# Substitutions in a minibinder against a bacterial iron-containing redox enzyme family protein

The starting design is an 80-residue minibinder that lays one helix, its first strand and its C-terminal tail against a mostly helical surface of the target, a bacterial iron-containing redox enzyme family protein. Nothing here is measured: all structures and effects on binding are computed predictions.

Target sequence: MADVPEEPDAFVSWFEALQDNGPGQNHPLFAWLAETATEGQMRWFLTQEAAGEAGFDDLVAYSQVKLPLGPKLELAGNYWDEMGRGQHRGIHTLLLHELVETMRIAPEIDTTVWESLALANAMTAMATTRRYAWLSVGALGVVELTAPWRCVHVSAGLKRLGYGQRERLYYDLHSHIDVKHSQTWNENALKPLVEEDPRRAKAIAEGALIRMRCAERCFDRYAELLEDGAEIY

Starting binder: GTIILDIFKLGDGRFQIEAEPSPDEPAVITRMYEVDEDNRILREVARTTRYMDPAKLTPEDASDLYSDVLYAYLASVDEN

Computed backbone of the complex, before any changes:
């Protein structure tokens, strides 16, 4: 936290470096999911991911409240993409639901690790709590920044297990579009926010790191349980 | 003329998105093609039309055109 730059361009560079050097990045779980996991192990993993989903679209909608106009417009554009730009079959949450239905995944409290639920609750708390608005913008931005690498690996695993193009589409889409979303988020939301008030840099960074540490804790726990034989038939 | 907005991989496919003025009306036609490794067009997979003056196209408009055709493609992806 003491090393977080407050100059806008330096801050964005610092933020983007989290992709490579932040908590949970390059986690060996994802190569293993791509190359080795059985269908039952993949189902177990996706159950945790589905349970940990706080509704990215809803969180973006909450987080744009009270933003300056420029950043608010960036979040509104992001939200519109999440809603498939009006194309029902392109709505991100419905793409995930189609996969969940196809794999017959039913996330429940007794099948879900607490770490997944804690991640979802932290994201929701940041997005819905007025004093944490800058933390939420950071946390959501780091999801966009870091999701592409993970989604490439999960999709590769699903392909190896015989899942088709539509079934993988949630992950294939996010491996591509989140690169663009991260770029516009950083340039049109993060940078202007820090330009207006450099003190926001530390709050944005705090939210980003909370999200990444929660995710790292999830990945560590998943890897442990999968190694110990967790699966869903 | 035709402007290439992006060439990219998505899942198993390689794609090109282009925008061009409509010949017949005040509109921009945006097309998404599947392409091979040499960027040769294999088939058109989606298109959208936006009624606007093509001479007034901004970078923000181009971003919207890109996203509109991409999501039209995603909505069309066969479940079979």
């Amino acid at each position: 936290m003491a090393d977080v730059p407050e100059e806008p361009d330096a801050f964005v560079s610092w933020f983007e470096a989290l992709q490579d050097n932040g908590p949970g990045q390059n986690h060996p779980l994802f190569a293993w999911l791509a190359e080795t996991a059985t269908e039952g192990q993949m189902r177990w993993f996706l159950t945790q991911e589905a349970a940990g989903e706080a509704g990215f679209d809803d969180l973006v909608a909450y987080s744009q409240v009270k933003l300056p106009l420029g950043p608010k417009l960036e979040l509104a554009g992001n939200y519109w993409d999440e809603m498939g730009r009006g194309q029902h079959r392109g709505i991100h949450t419905l793409l995930l639901h189609e996969l969940v239905e196809t794999m017959r995944i039913a996330p429940e409290i007794d099948t879900t690790v607490w770490e997944s639920l804690a991640l979802a609750n932290a994201m929701t708390a940041m997005a819905t709590t007025r004093r944490y608005a800058w933390l939420s913008v950071g946390a959501l931005g780091v999801v966009e920044l870091t999701a592409p690498w993970r989604c490439v690996h999960v999709s590769a695993g699903l392909k190896r297990l015989g899942y088709g193009q539509r079934e993988r589409l949630y992950y294939d889409l996010h491996s591509h579009i989140d690169v663009k979303h991260s770029q516009t988020w950083n340039e049109n939301a993060l940078k202007p926010l820090v330009e207006e008030d450099p003190r926001r840099a530390k709050a944005i960074a705090e939210g980003a790191l909370i999200r990444m540490r929660c995710a790292e804790r999830c990945f560590d726990r998943y890897a442990e349980l999968l190694e110990d034989g967790a699966e869903i038939y | 003329g035709t402007i290439i907005l992006d060439i990219f991989k998505l899942g198993d496919g390689r794609f090109q998105i282009e925008a061009e003025p409509s010949p017949d009306e005040p509109a921009v036609i945006t097309r998404m093609y599947e392409v091979d490794e040499d960027n040769r067009i294999l088939r058109e997979v989606a298109r959208t039309t936006r009624y606007m003056d093509p001479a007034k196209l901004t970078p923000e408009d181009a971003s919207d055109l890109y996203s509109d055709v991409l999501y039209a493609y995603l909505a069309s992806v066969d479940e079979n």

On the binder's helix, Asp64 and Asp68 pair with target Arg85, Tyr71 hydrogen-bonds to target His92, and Leu74 rests on target Leu169 and Leu173. The strand brings Phe8 and Leu10 against target His176. Each step alters the best design so far and is compared with it. Residues belong to the binder unless marked as the target's.

## The helix end and the tail

Ala75→Trp replaces a small residue that sits against target Gln87 and Arg89, with a backbone hydrogen bond to the latter. Predicted affinity falls. The variant has no reliable placement on the target, perhaps because an indole is awkward to accommodate here.

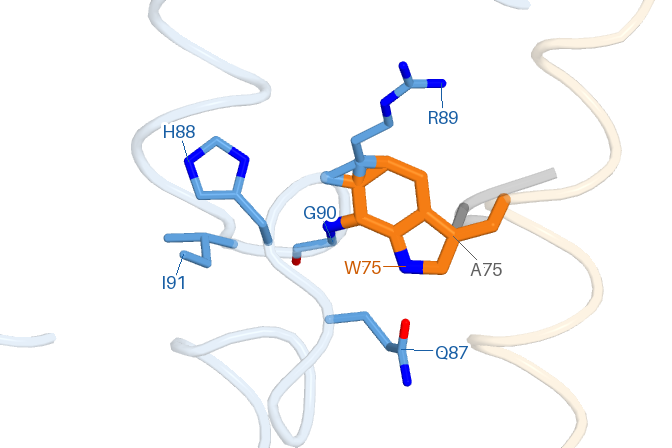
Ala75→Trp near target Gln87 and Arg89, with the old side chain gray, the new one orange and target residues blue. Each close-up shows one of several predicted models, with close polar atoms joined by dashes; some don't hold up in repeat predictions, and the text doesn't count them.

Glu79→Asp shortens a tail residue that forms a salt bridge with target Arg89. Predicted affinity rises sharply, and Asp79 is carried forward. It lies against target Gly164, Arg166 and Glu167 and hydrogen-bonds to the backbone of target residues 165 to 167. The shorter carboxylate may suit the start of this target helix despite the nearby acid, though tail contacts can be changeable.

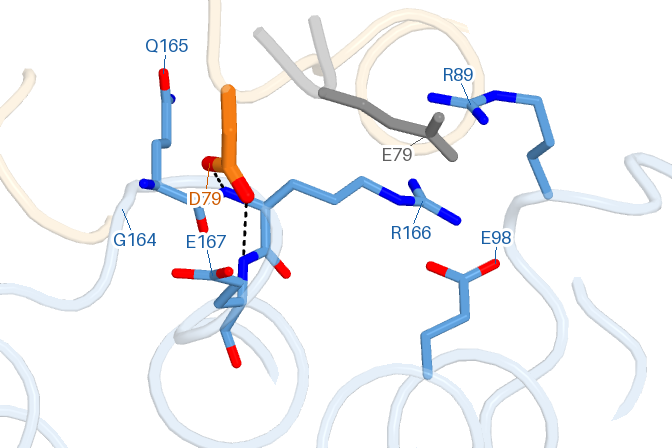
Glu79→Asp with target Arg89 and Gly164 through Glu167.

## The central patch and its flanks

Phe8→Ser/Leu70→Gln changes a ring resting on target His176 and a leucine grazing target Leu173, His176 and Ile177. The modelled interface deteriorates badly, leaving no dependable pose. Lost nonpolar cover around the histidine is a plausible cause, but the two effects cannot be separated.

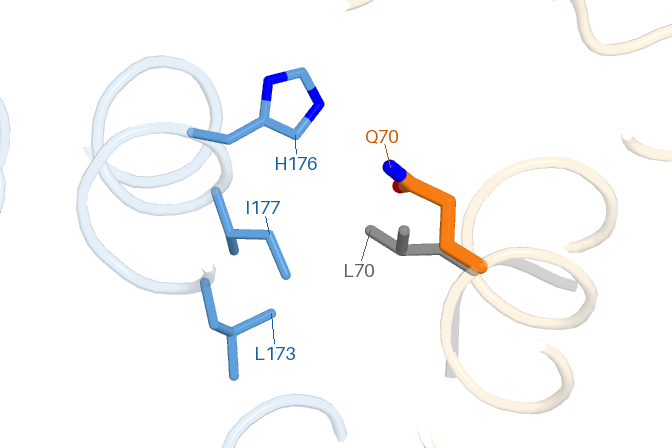
Leu70→Gln beside target Leu173, His176 and Ile177.

Leu74→Trp/Val77→Ser alters two neighbours of target Leu169. Leu74 also meets target Leu173, and Val77 target Gln165 and Arg166. Predicted affinity falls steeply. No binding arrangement emerges clearly; the indole may crowd the patch while serine leaves part of it bare.

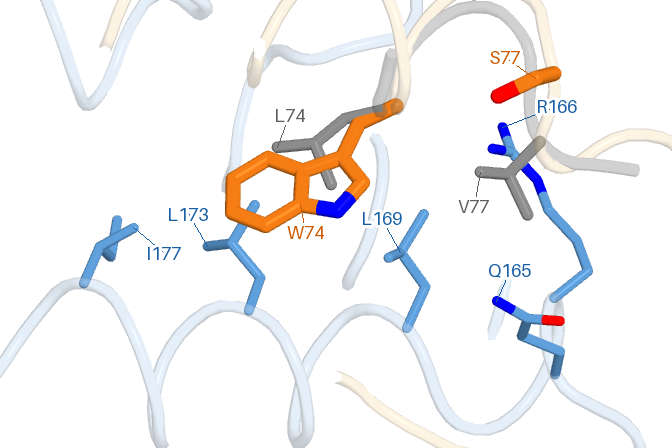
Leu74→Trp/Val77→Ser with target Gln165, Arg166, Leu169 and Leu173.

Leu74→Arg changes only the residue that lies on target Leu169 and Leu173 and bonds through its backbone to target Arg166. The result is a large fall in predicted affinity, with the binder's position uncertain. A long, charged side chain probably fits poorly among leucines bordered by arginine.

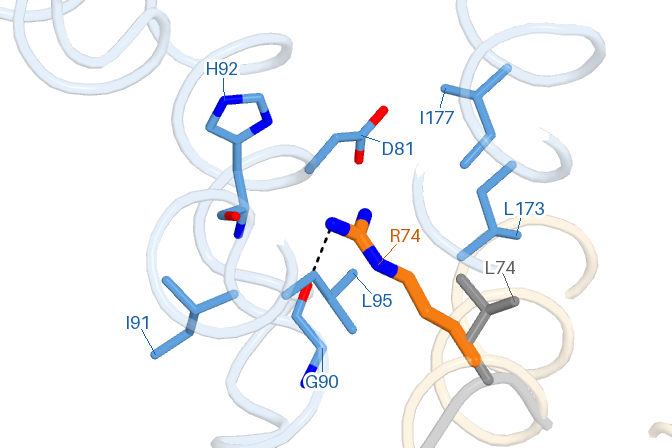
Leu74→Arg among target His92, Leu95, Leu173 and Ile177.

Asp12→Gln/Asp78→Tyr exchanges two loop acids, the first paired with target Lys159 and Arg168, the second with target Arg89. The modelled interface deteriorates severely, and no trustworthy complex forms. Removing two negative charges facing basic residues may be responsible, as may the tyrosine's bulk.

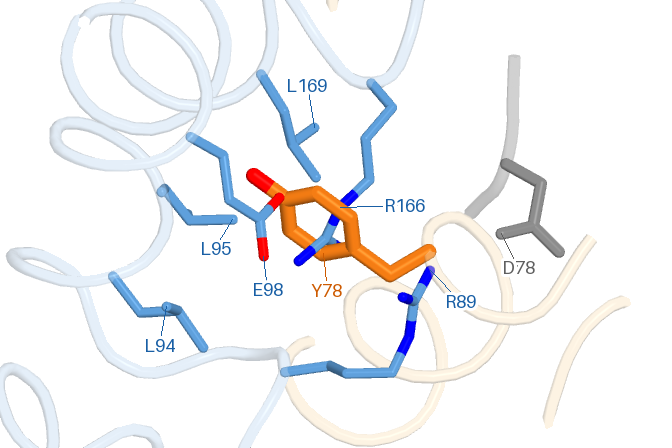
Asp78→Tyr, laid onto the earlier design's pose, near target Arg89, Leu95 and Arg166.

Asp12→Glu/Tyr66→Trp lengthens the partner of target Lys159 and Arg168 and replaces a tyrosine that hydrogen-bonds to target His176 and leans on target Lys180. Predicted affinity falls by a wide margin. Glu12 keeps both salt bridges, while Trp66 touches target His176, Ile177 and Lys180 without the hydrogen bond. Some contacts appear elsewhere, but Tyr73 and Leu74 lose their bonds to target Gln165 and Arg166, suggesting a less well seated helix.

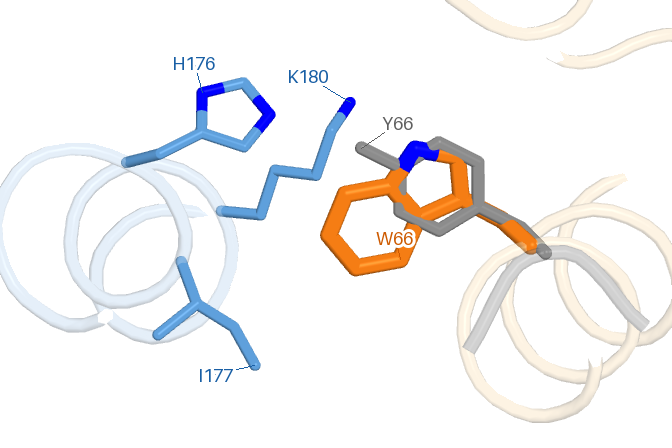
Tyr66→Trp against target His176, Ile177 and Lys180.

Leu70→Phe/Leu74→Val enlarges the residue skimming target Leu173, His176 and Ile177 and trims the one on target Leu169 and Leu173. The modelled interface improves, and both substitutions are kept. Phe70 presses on all three of its neighbours, while Val74 retains target Leu169 and the backbone bond to target Arg166. Tyr71 now reaches target Leu173 but loses its bond to the backbone of target Asp81. The redistributed bulk may fit better, though neither substitution is isolated.

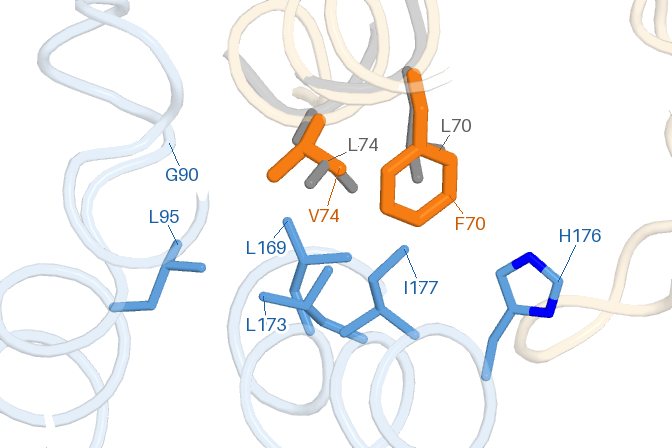
Leu70→Phe/Leu74→Val over target Leu169, Leu173, His176 and Ile177.

Phe8→Gln/Ala75→Leu swaps the ring on target His176 and the methyl beside target Gln87 and Arg89. Predicted affinity falls heavily. With no credible pose to inspect, lost aromatic contact and crowding at position 75 are both possible explanations.

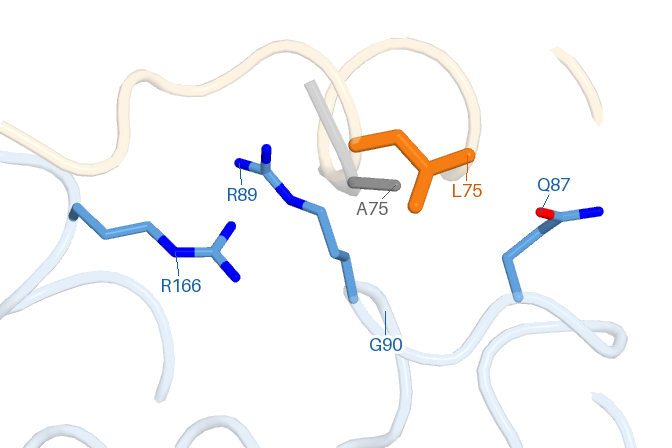
Ala75→Leu next to target Gln87, Arg89 and Gly90.

Phe70→Ser removes the ring covering target Leu173, His176 and Ile177. A marked deterioration of the modelled interface follows. Ser70 makes no lasting contact, although Tyr71 regains its bond to target Asp81. This patch appears to need a nonpolar side chain long enough to reach it.

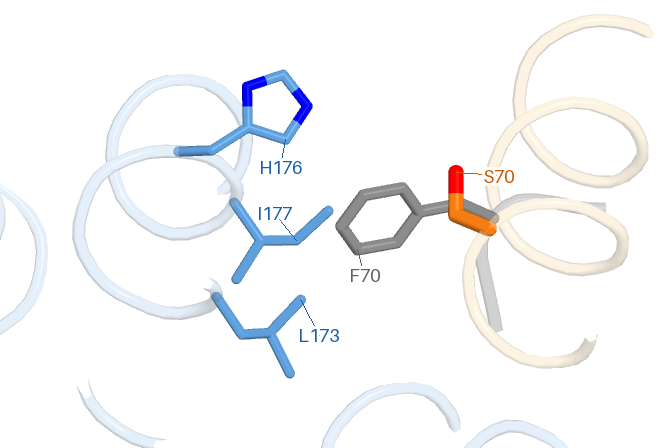
Phe70→Ser facing target Leu173, His176 and Ile177.

Tyr71→Arg/Val74→Ser replaces the tyrosine nestled among target Asp81, Gly84, Arg85, His92 and Leu173, along with the valine on target Leu169. Predicted affinity falls greatly, and the binder finds no convincing position. Arginine may be repelled by target Arg85, and serine probably gives up hydrophobic contact.

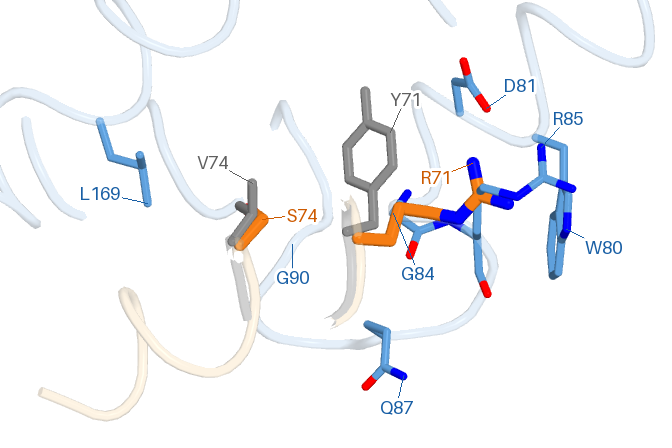
Tyr71→Arg/Val74→Ser, overlaid on the earlier design's pose, with target Asp81, Arg85 and Leu169.

## The strand and the helix face

Asp6→Ile/Phe8→Tyr changes the acid paired with target Lys180 and the ring on target His176. The modelled interface deteriorates strongly. Tyr8 still meets the histidine, but Ile6 holds no stable contact, and Ser67 picks up a hydrogen bond to the lysine. The cost could lie in the lost salt bridge or the added hydroxyl.

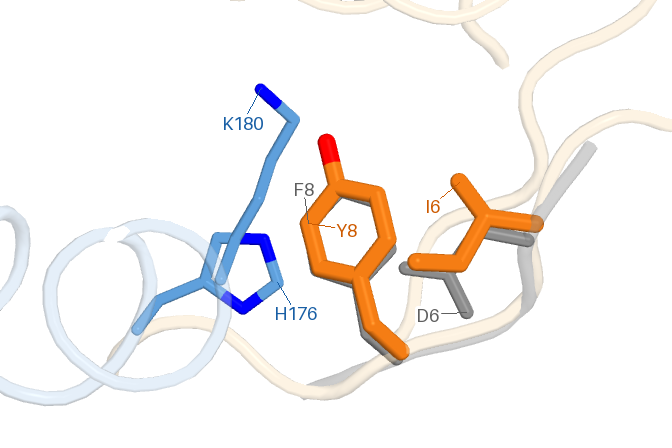
Asp6→Ile/Phe8→Tyr with target His176 and Lys180.

Leu10→Phe enlarges a strand residue lying on target Asp172 and His176. Predicted affinity is essentially unchanged, so Leu10 stays. The ring additionally reaches target Leu169 and Leu173, while Asp12 loses its close packing against target Lys159, and these changes may cancel.

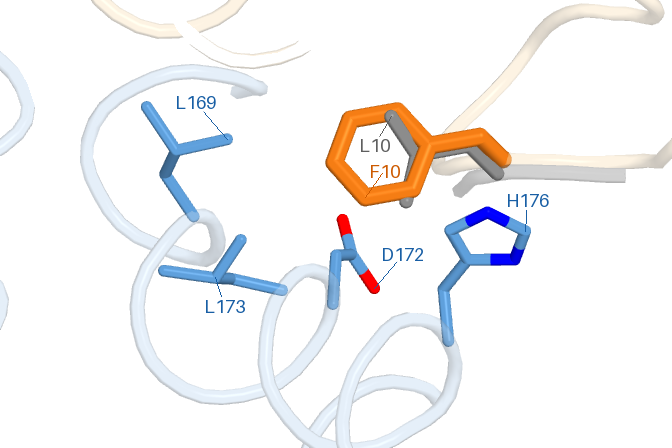
Leu10→Phe beside target Leu169, Asp172, Leu173 and His176.

Tyr71→His/Ala75→Trp shrinks the ring bonded to target His92 and enlarges the residue against target Gln87 and Arg89. Predicted affinity falls a long way. His71 keeps most of the tyrosine's partners, apart from target Leu173, and Trp75 keeps the alanine's. The contacts do little to explain so large a loss.

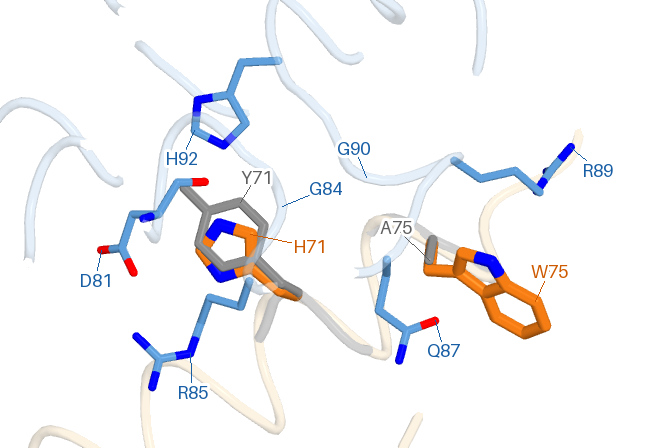
Tyr71→His/Ala75→Trp with target Asp81, Arg85, Gln87, Arg89 and His92.

## The tail and the middle of the helix

Asp79→Ser removes an acid that, in the best design so far, pairs with target Arg166 and sits near target Glu98. Predicted affinity holds about level, and Asp79 remains. Ser79 only brushes the arginine, so losing an attraction may be balanced by relieving a repulsion.

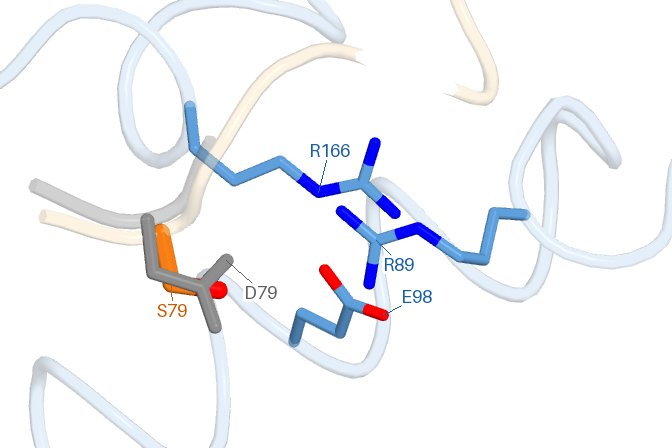
Asp79→Ser near target Arg89, Glu98 and Arg166.

Phe70→Trp/Asp79→Glu enlarges both the ring on target Leu173, His176 and Ile177 and the acid paired with target Arg166. The modelled interface deteriorates sharply. Trp70 has the same neighbours, but Glu79 has no consistent partner and the binder shifts. Asp6, Leu10 and Asp12 lose contacts with target Lys180, His176 and Arg168, respectively. The indole may lever the strand away, and the return to glutamate may also contribute.

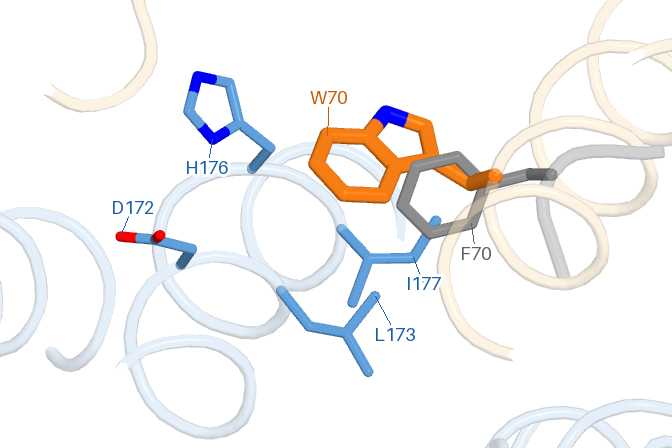
Phe70→Trp against target Asp172, Leu173, His176 and Ile177.

Tyr66→Gln/Asp78→Trp replaces the tyrosine on target His176 and Lys180 and an acid now only grazing target Arg89 and Arg166. Predicted affinity falls. Gln66 hydrogen-bonds to the lysine, and Trp78 spreads over target Arg89, Leu95, Glu98, Arg166 and Leu169. However, Val74, Ala75 and Val77 lose their backbone bonds to the two arginines. The added surface apparently cannot repay those bonds and the missing tyrosine.

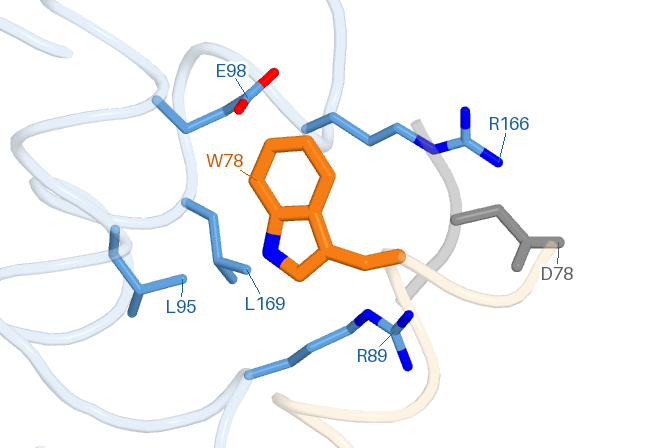
Asp78→Trp among target Arg89, Leu95, Glu98, Arg166 and Leu169.

Phe70→Leu/Asp78→Pro restores leucine in place of the ring on target Leu173, His176 and Ile177 and changes the acid skirting target Arg89 and Arg166. Predicted affinity rises, and both substitutions are kept. Each new residue touches those same neighbours only lightly, while Val74 gains contact with target Leu173. Proline may stiffen the tail in a useful shape, but the contacts explain little and neither substitution can take the credit alone.

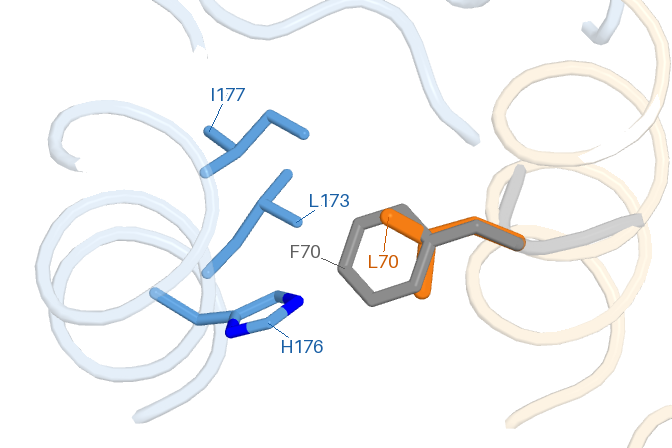
Phe70→Leu beside target Leu173, His176 and Ile177.

## The whole interface

The best design overall carries Leu74→Val/Asp78→Pro/Glu79→Asp. Its interface is modelled with confidence, and its predicted affinity is far above that of the start.

Final binder: GTIILDIFKLGDGRFQIEAEPSPDEPAVITRMYEVDEDNRILREVARTTRYMDPAKLTPEDASDLYSDVLYAYVASVPDN

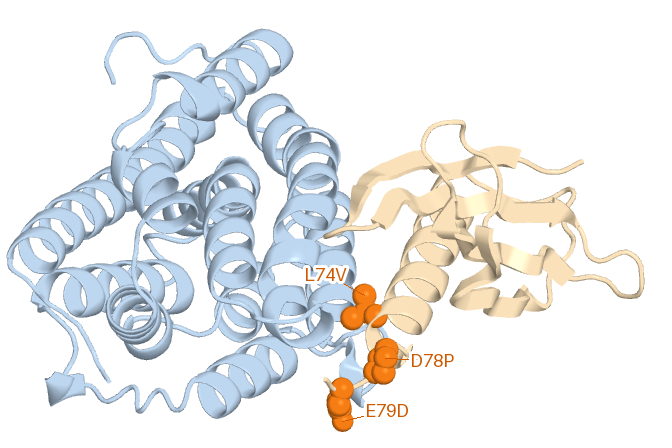
The final complex, with the target pale blue, the binder pale orange and side chains that differ from the start as orange spheres.

The predictions favor moderately sized nonpolar side chains over target Leu169, Leu173, His176 and Ile177: valine at binder position 74, leucine or phenylalanine at 70 and 10, and phenylalanine at 8. They also favor keeping Tyr66 and Tyr71, which combine packing with hydrogen bonds to target histidines, although these tyrosines and Phe8 are varied only in paired substitutions.

Around this centre, the favored designs set acids at binder positions 12, 64 and 68 against target Lys159, Arg168 and Arg85, and preserve backbone bonds from positions 74, 75 and 77 to target Arg89 and Arg166. Alanine suits position 75, proline is accommodated at 78, and a short side chain, aspartate or serine, suits 79. The predictions argue against arginine at 74, serine at 70, and tryptophan along the binding helix, even where it adds contacts.